Biochemist: An arginine closes the last strand of our target, a universal stress protein UspA-like protein from Natronococcus. How does a minibinder meet that strand?

The target sequence is MNERLLVPINDSDPARAALEDATELFDPGEIVLLHVLEMDELTHGAAGAAAGSLRDEREEEAEELFEDARQRIGDEVSVETILKTGQPSTVIVEAADSGDIDHIVMGSHGRSGISGLLVGSVAKNVIESSPVSVTISRP

The starting binder is MEIIELDAKNRDVRMEVSYGGRAIIAFLNKKEAKKFIKNLIKKKKEDPEGFSVEMVYKAKGVEAFTAEDVKDLEELLKILE

Backbone model:
Amino acid sequence: MNERLLVPINDSDPARAALEDATELFDPGEIVLLHVLEMDELTHGAAGAAAGSLRDEREEEAEELFEDARQRIGDEVSVETILKTGQPSTVIVEAADSGDIDHIVMGSHGRSGISGLLVGSVAKNVIESSPVSVTISRP
Amino acid sequence: MEIIELDAKNRDVRMEVSYGGRAIIAFLNKKEAKKFIKNLIKKKKEDPEGFSVEMVYKAKGVEAFTAEDVKDLEELLKILE
Repeated sequence: MNERLLVPINDSDPARAALEDATELFDPGEIVLLHVLEMDELTHGAAGAAAGSLRDEREEEAEELFEDARQRIGDEVSVETILKTGQPSTVIVEAADSGDIDHIVMGSHGRSGISGLLVGSVAKNVIESSPVSVTISRP
Repeated sequence: MEIIELDAKNRDVRMEVSYGGRAIIAFLNKKEAKKFIKNLIKKKKEDPEGFSVEMVYKAKGVEAFTAEDVKDLEELLKILE
């Protein structure tokens, strides 16, 4: 299948499992990597230059995530990267709705010290609102 | 195999797939589920020893169906018609 998959990423085991599933359970022609910067983390009550410096740091971290993901995917799949600010489930659903996405493949939860059986609130919200099919990957 | 019950307004079909790890697929509808299952059948036929699948299909109002080989997957496609 020559699918266009949306794969939200972060520095977590579930997100890495999602990328693996996107390449192994599907035959993607394209993968759209999405990283979401949450507004609360960016501002944390700060304004002006302090808020700008925090955003710059987060953007640099996102570029590292995108590069690591590209290495894992390899050169045979077309890769697009998207960095957005907002509430994760909202941003993910909006990206799927506007981007000609066939399927969302995402991790079961964020950074959690608990069992990989837990499905986090972001994943639950995406399943409930998504305009396309959703795969939830566990590490 | 764990099946997570979710109250999804627009989902007719849910499936768990075991392939090197565990994934839950919440299909938008039966059409998308059938498309995915046909691709699994193709992958299994192309690499019978290297591609392993085990899945449990579960949907509202339907008894759970376990598929472990191409014959099971083909039976599931008939059920989804």

Structural biologist: The binder's second strand runs alongside it, with R22, I24 and A26 forming backbone hydrogen bonds to target R138, I136 and V134. All structures and binding outcomes here are computed by a prediction model, not measured.

Biochemist: The first trial is L28P, on that binder strand. What happens?

Structural biologist: Computed binding goes down sharply. Binder L28 rests against target P131 and V132 and hydrogen-bonds through its backbone to S133; with proline, no reliable pose emerges. Losing leucine's hydrophobic packing may be responsible, and proline, lacking a backbone NH, also suits strands poorly.

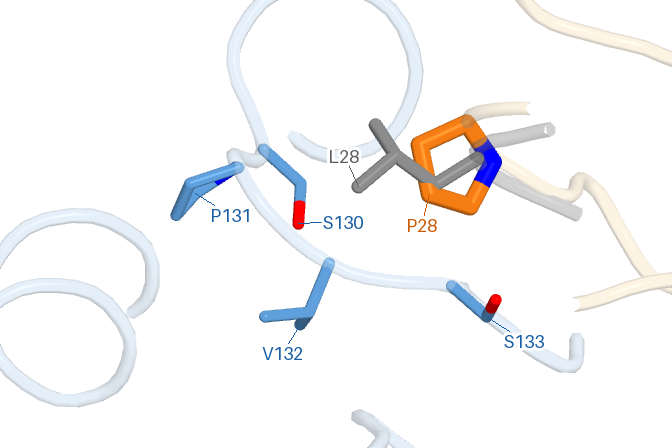
L28P near target P131, V132 and S133, with the old side chain gray, the new one orange and target residues blue. Throughout, dashed lines are the polar contacts of just the one model drawn; the discussion ignores those that don't recur across predictions.

Biochemist: What about R22W, at the strand's other end?

Structural biologist: Predicted affinity decreases greatly. Binder R22 pairs with the backbone of target R138, whereas the tryptophan variant has no dependable placement. A bulky, neutral ring probably fits poorly beside the target's acidic E20, D21 and E24.

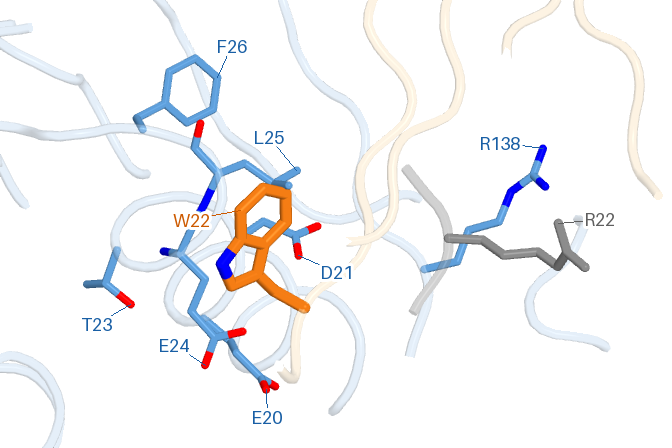
R22W, laid onto the earlier pose, near target E20, D21, E24 and R138.

Biochemist: And L28D?

Structural biologist: The modelled interface deteriorates badly, leaving no convincing complex. Aspartate keeps the backbone NH but puts a charge by target P131 and V132. Together with proline's result, this suggests that leucine's nonpolar side chain matters.

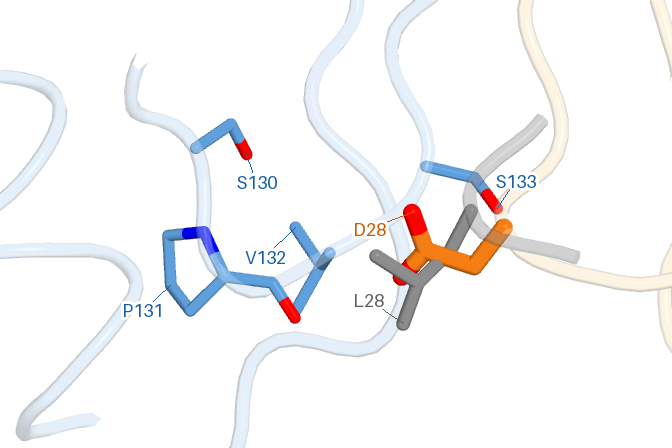
L28D beside target P131, V132 and S133.

Biochemist: How do E2W and I25Y fare together?

Structural biologist: They underperform in silico by a wide margin. Binder E2 only grazes target L117, while I25 lies against T135; afterwards the pose is uncertain. Tyrosine may crowd the paired strands, but either replacement could be responsible.

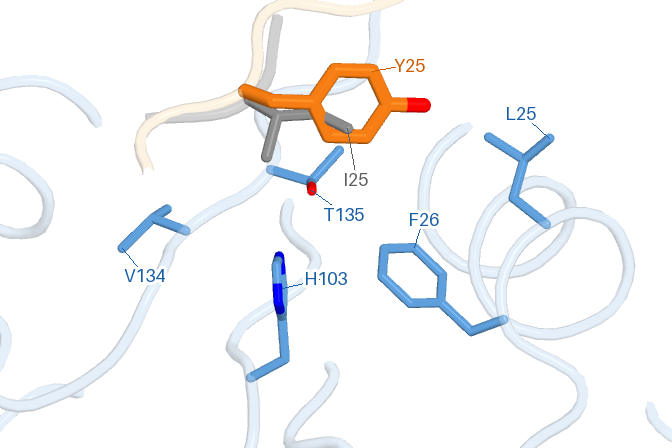
I25Y near target L25, F26 and T135.

Biochemist: What comes of A8F with A23L?

Structural biologist: Predicted binding is essentially unchanged. Binder position 8 makes no lasting contact either way. The pose shifts, and L23, unlike the loosely touching alanine, packs against target R138 and takes over its backbone pairing from R22. Binder R22 gains a salt bridge to target D21, but I24 loses its bond to I136, so gains and losses may cancel. The starting sequence remains the best design so far.

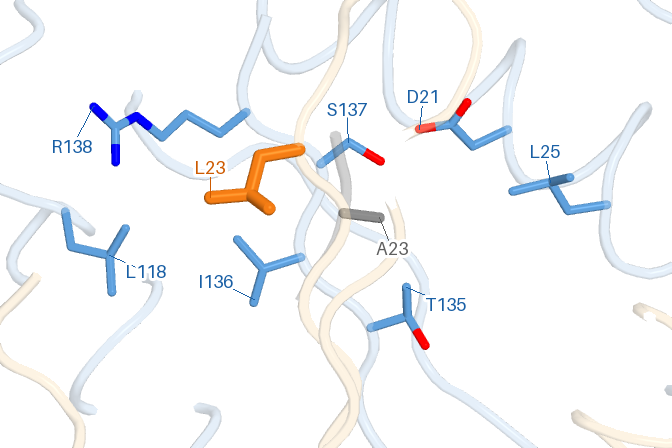
A23L near target I136, S137 and R138.

Biochemist: Next is R22K with E32M, the latter in the binder's first helix.

Structural biologist: Computed binding goes up, and both replacements carry forward. Binder K22 trades backbone pairing with target R138 for salt bridges to E20 and E24. Where E32 hardly reaches target S133, M32 nestles against E3, D102, H103 and S133. The strand slips too, with binder A23 and I25 now pairing with target R138 and I136. Removing a negative charge beside target acids could help, as could the new salt bridges, but their shares cannot be separated.

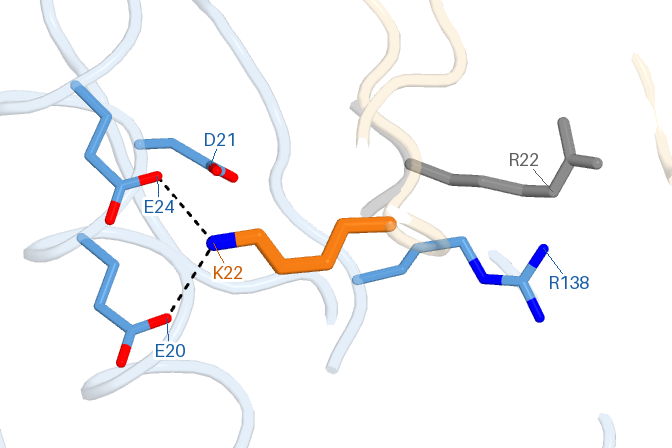
R22K near target E20, D21, E24 and R138.

Biochemist: On that background, what do E2L and A23Y do?

Structural biologist: Predicted affinity decreases. Binder E2 touches target L118, a contact leucine does not sustain, while Y23 keeps alanine's backbone bond to R138. Binder M32 loses target D102, although K31 gains a salt bridge to E3. Neither replacement can be singled out.

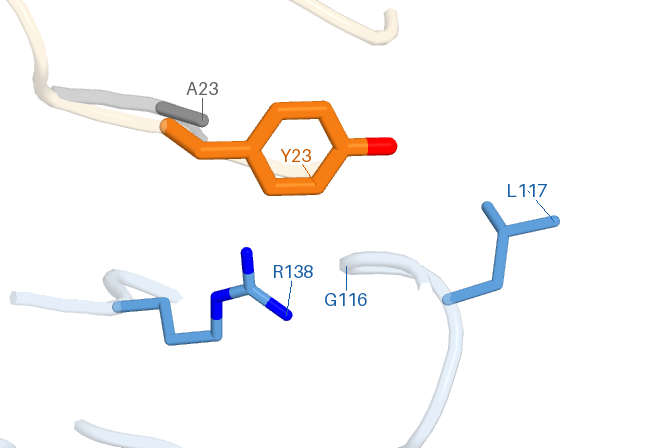
A23Y near target G116, L117 and R138.

Biochemist: And I79L, in the binder's second helix?

Structural biologist: It underperforms the best design so far in silico. Neither side chain holds a target contact, yet the pose moves and binder K22 loses its salt bridges to target E20 and E24. Altered packing within the binder might be the cause; local contacts offer no explanation.

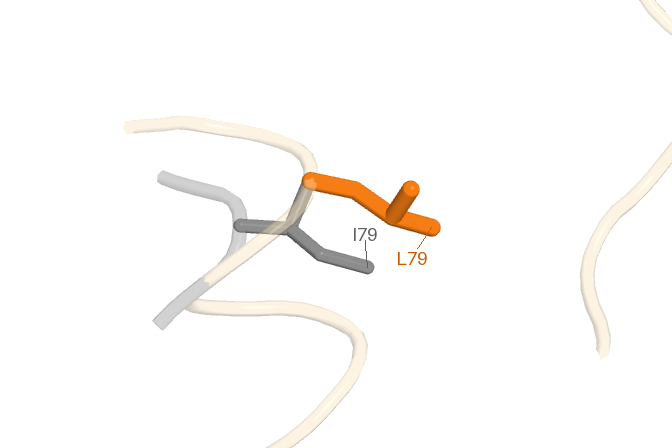
I79L, with no target residue close enough to draw.

Biochemist: What about combining R11K and L28P?

Structural biologist: Predicted binding is greatly reduced. Beforehand, binder R11 hydrogen-bonds to the backbone of target I127 and lies against V132 and S133, and L28 also touches S133. The variant finds no trustworthy pose. L28P alone has a similar effect on the starting design, so this says little about lysine.

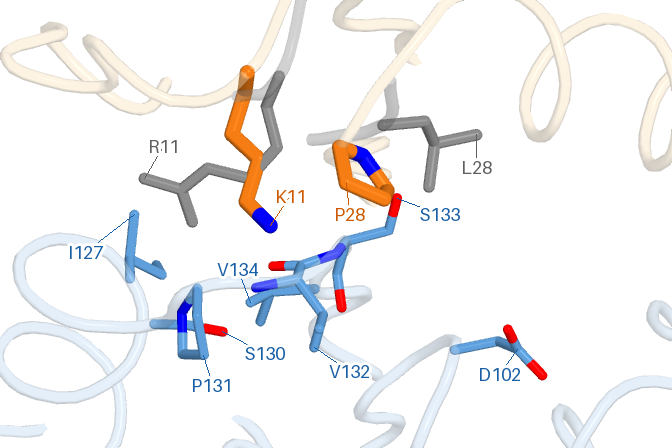
R11K and L28P, laid onto the earlier pose, near target I127, V132 and S133.

Biochemist: How does A23S do by itself?

Structural biologist: Computed binding stays about level, and alanine is retained. Serine preserves the backbone pairing with target R138 and adds a hydrogen bond to it. That bond may merely replace one to water.

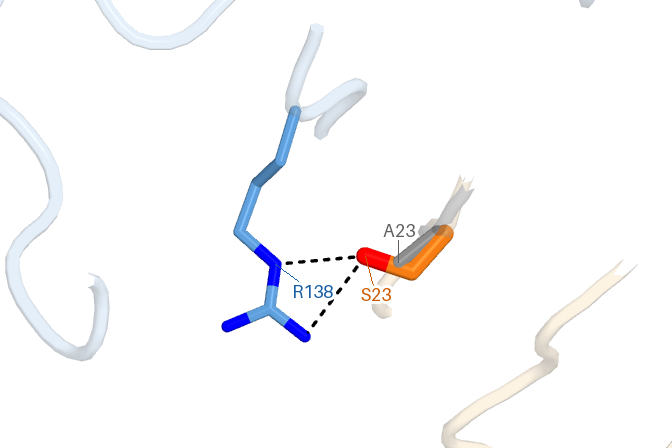
A23S beside target R138.

Biochemist: I25V shortens a side chain on the same strand. What follows?

Structural biologist: The modelled interface improves, giving a new best design so far. Valine keeps isoleucine's backbone bond to target I136. Elsewhere, binder K43 gains contact with target L25, and binder I24 loses contact with S137. A smaller, strand-favoring residue may seat more easily, though the contacts do not settle why.

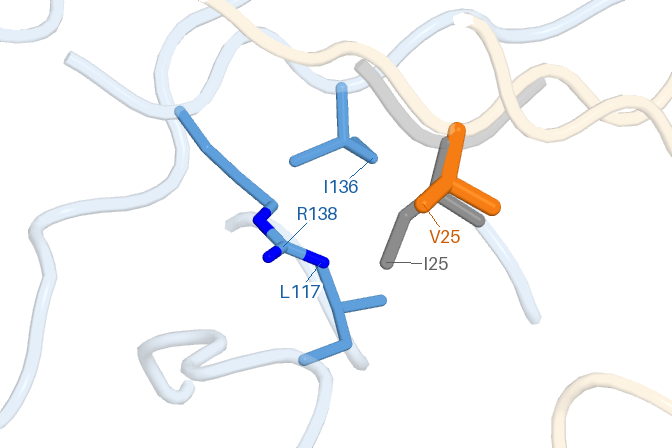
I25V near target L117, I136 and R138.

Biochemist: And its neighbor, with A26Q?

Structural biologist: Predicted affinity decreases steeply. Binder A26 sits against target T135, and glutamine yields no credible pose. There is probably too little room for a long polar side chain.

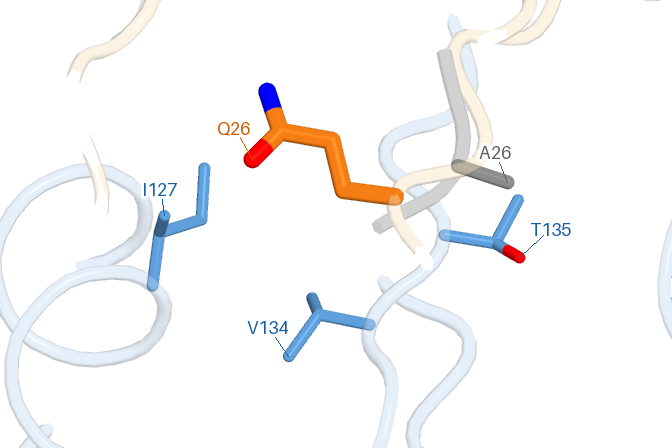
A26Q near target I127, V134 and T135.

Biochemist: What does M32K do among the target's acids?

Structural biologist: Computed binding goes down. Lysine forms a salt bridge to target D102 but gives up methionine's packing across E3, D102, H103 and S133. Binder N29 also loses its backbone bond to S133. Filling this patch seems more valuable than pairing one charge.

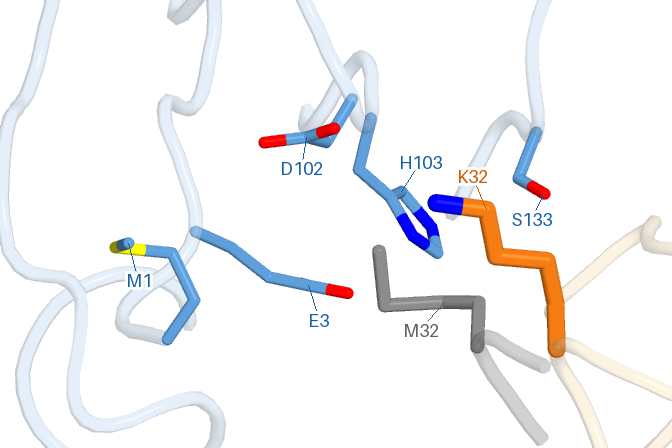
M32K near target E3, D102, H103 and S133.

Biochemist: What about G20K, in the loop before the binder's second strand?

Structural biologist: It outperforms the best design so far in silico and is kept. Glycine has no stable contact, while lysine forms a salt bridge to target E24. Binder K22 also gains one to D21, and binder I3 settles against I127 and I136. Extra positive charge plausibly complements this acidic helix.

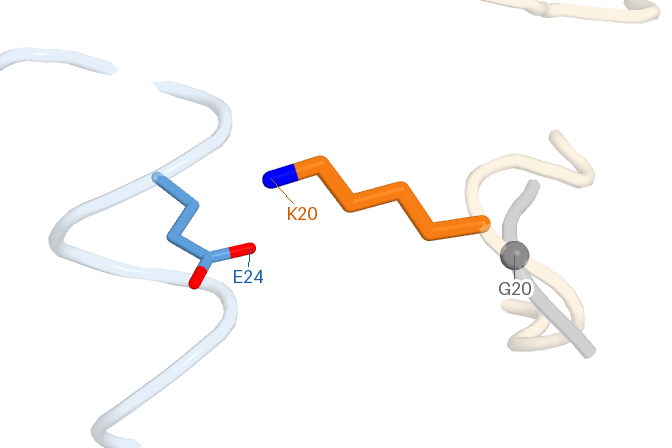
G20K beside target E24.

Biochemist: And N29T, just after that strand?

Structural biologist: Predicted binding is about unchanged, so asparagine stays. Both residues bond to target S133 through their backbone, which may explain the tolerance. Binder R11 loses contact with target S130 and V132 without an evident cost.

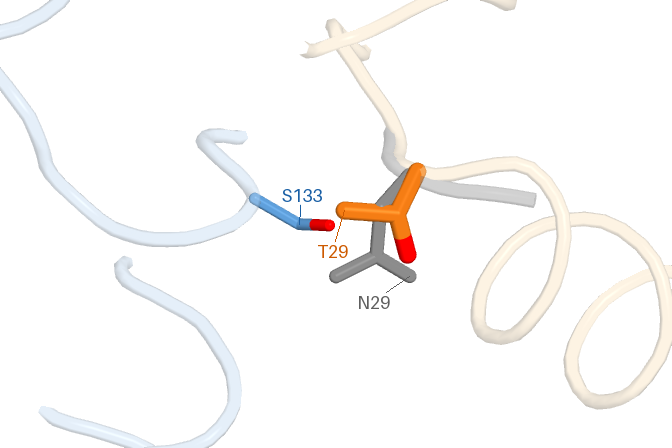
N29T beside target S133.

Biochemist: How does R11F fare?

Structural biologist: The modelled interface deteriorates. Binder R11 hydrogen-bonds to the backbone of target I127 and S130 and packs along S130, V132 and S133. Phenylalanine touches I127 and S133 but cannot donate those side-chain bonds, which probably accounts for the decline.

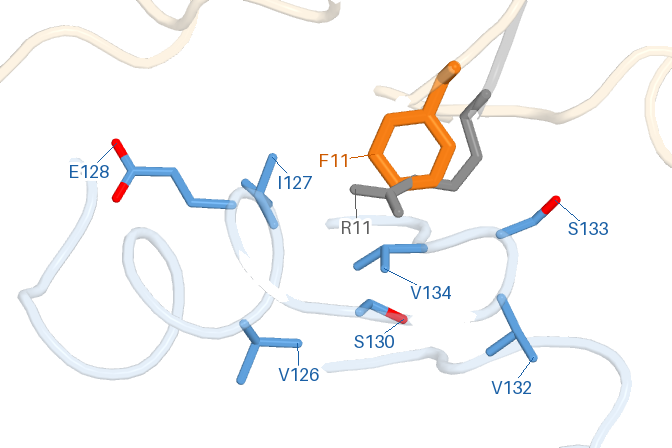
R11F near target I127, S130, V132 and S133.

Biochemist: Which design comes out best overall?

Structural biologist: The one carrying G20K, R22K, I25V and E32M. Its predicted binding is far better than the start's, and its interface is modelled with confidence.

Its sequence is MEIIELDAKNRDVRMEVSYKGKAIVAFLNKKMAKKFIKNLIKKKKEDPEGFSVEMVYKAKGVEAFTAEDVKDLEELLKILE

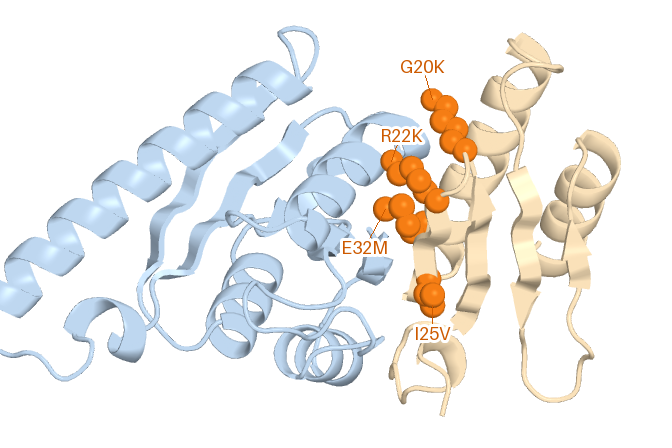
The final complex, with the target pale blue, the binder pale orange and side chains that differ from the start as orange spheres.

Biochemist: So what does this target want from a binder?

Structural biologist: The predictions favor a strand whose backbone pairs with target R138, I136 and V134, here through binder A23, V25 and F27. They favor compact side chains at binder positions 25 and 26, leucine at 28 near target S133, and methionine at 32 against E3, D102 and H103.

Lysines at binder positions 20 and 22 suit the target's acidic E20, D21 and E24, and arginine at 11 supplies hydrogen bonds to the backbone of I127 and S130. Nonpolar contacts complete the modelled interface, although no trial tests them directly: binder I3 and L6 meet target I127, and binder I24 and F36 meet target L25 and F26.

The predictions argue against proline or aspartate at binder position 28, tryptophan at 22, glutamine at 26, phenylalanine at 11 and lysine at 32. They also warn that a mild replacement away from the interface, such as I79L, can disturb the pose.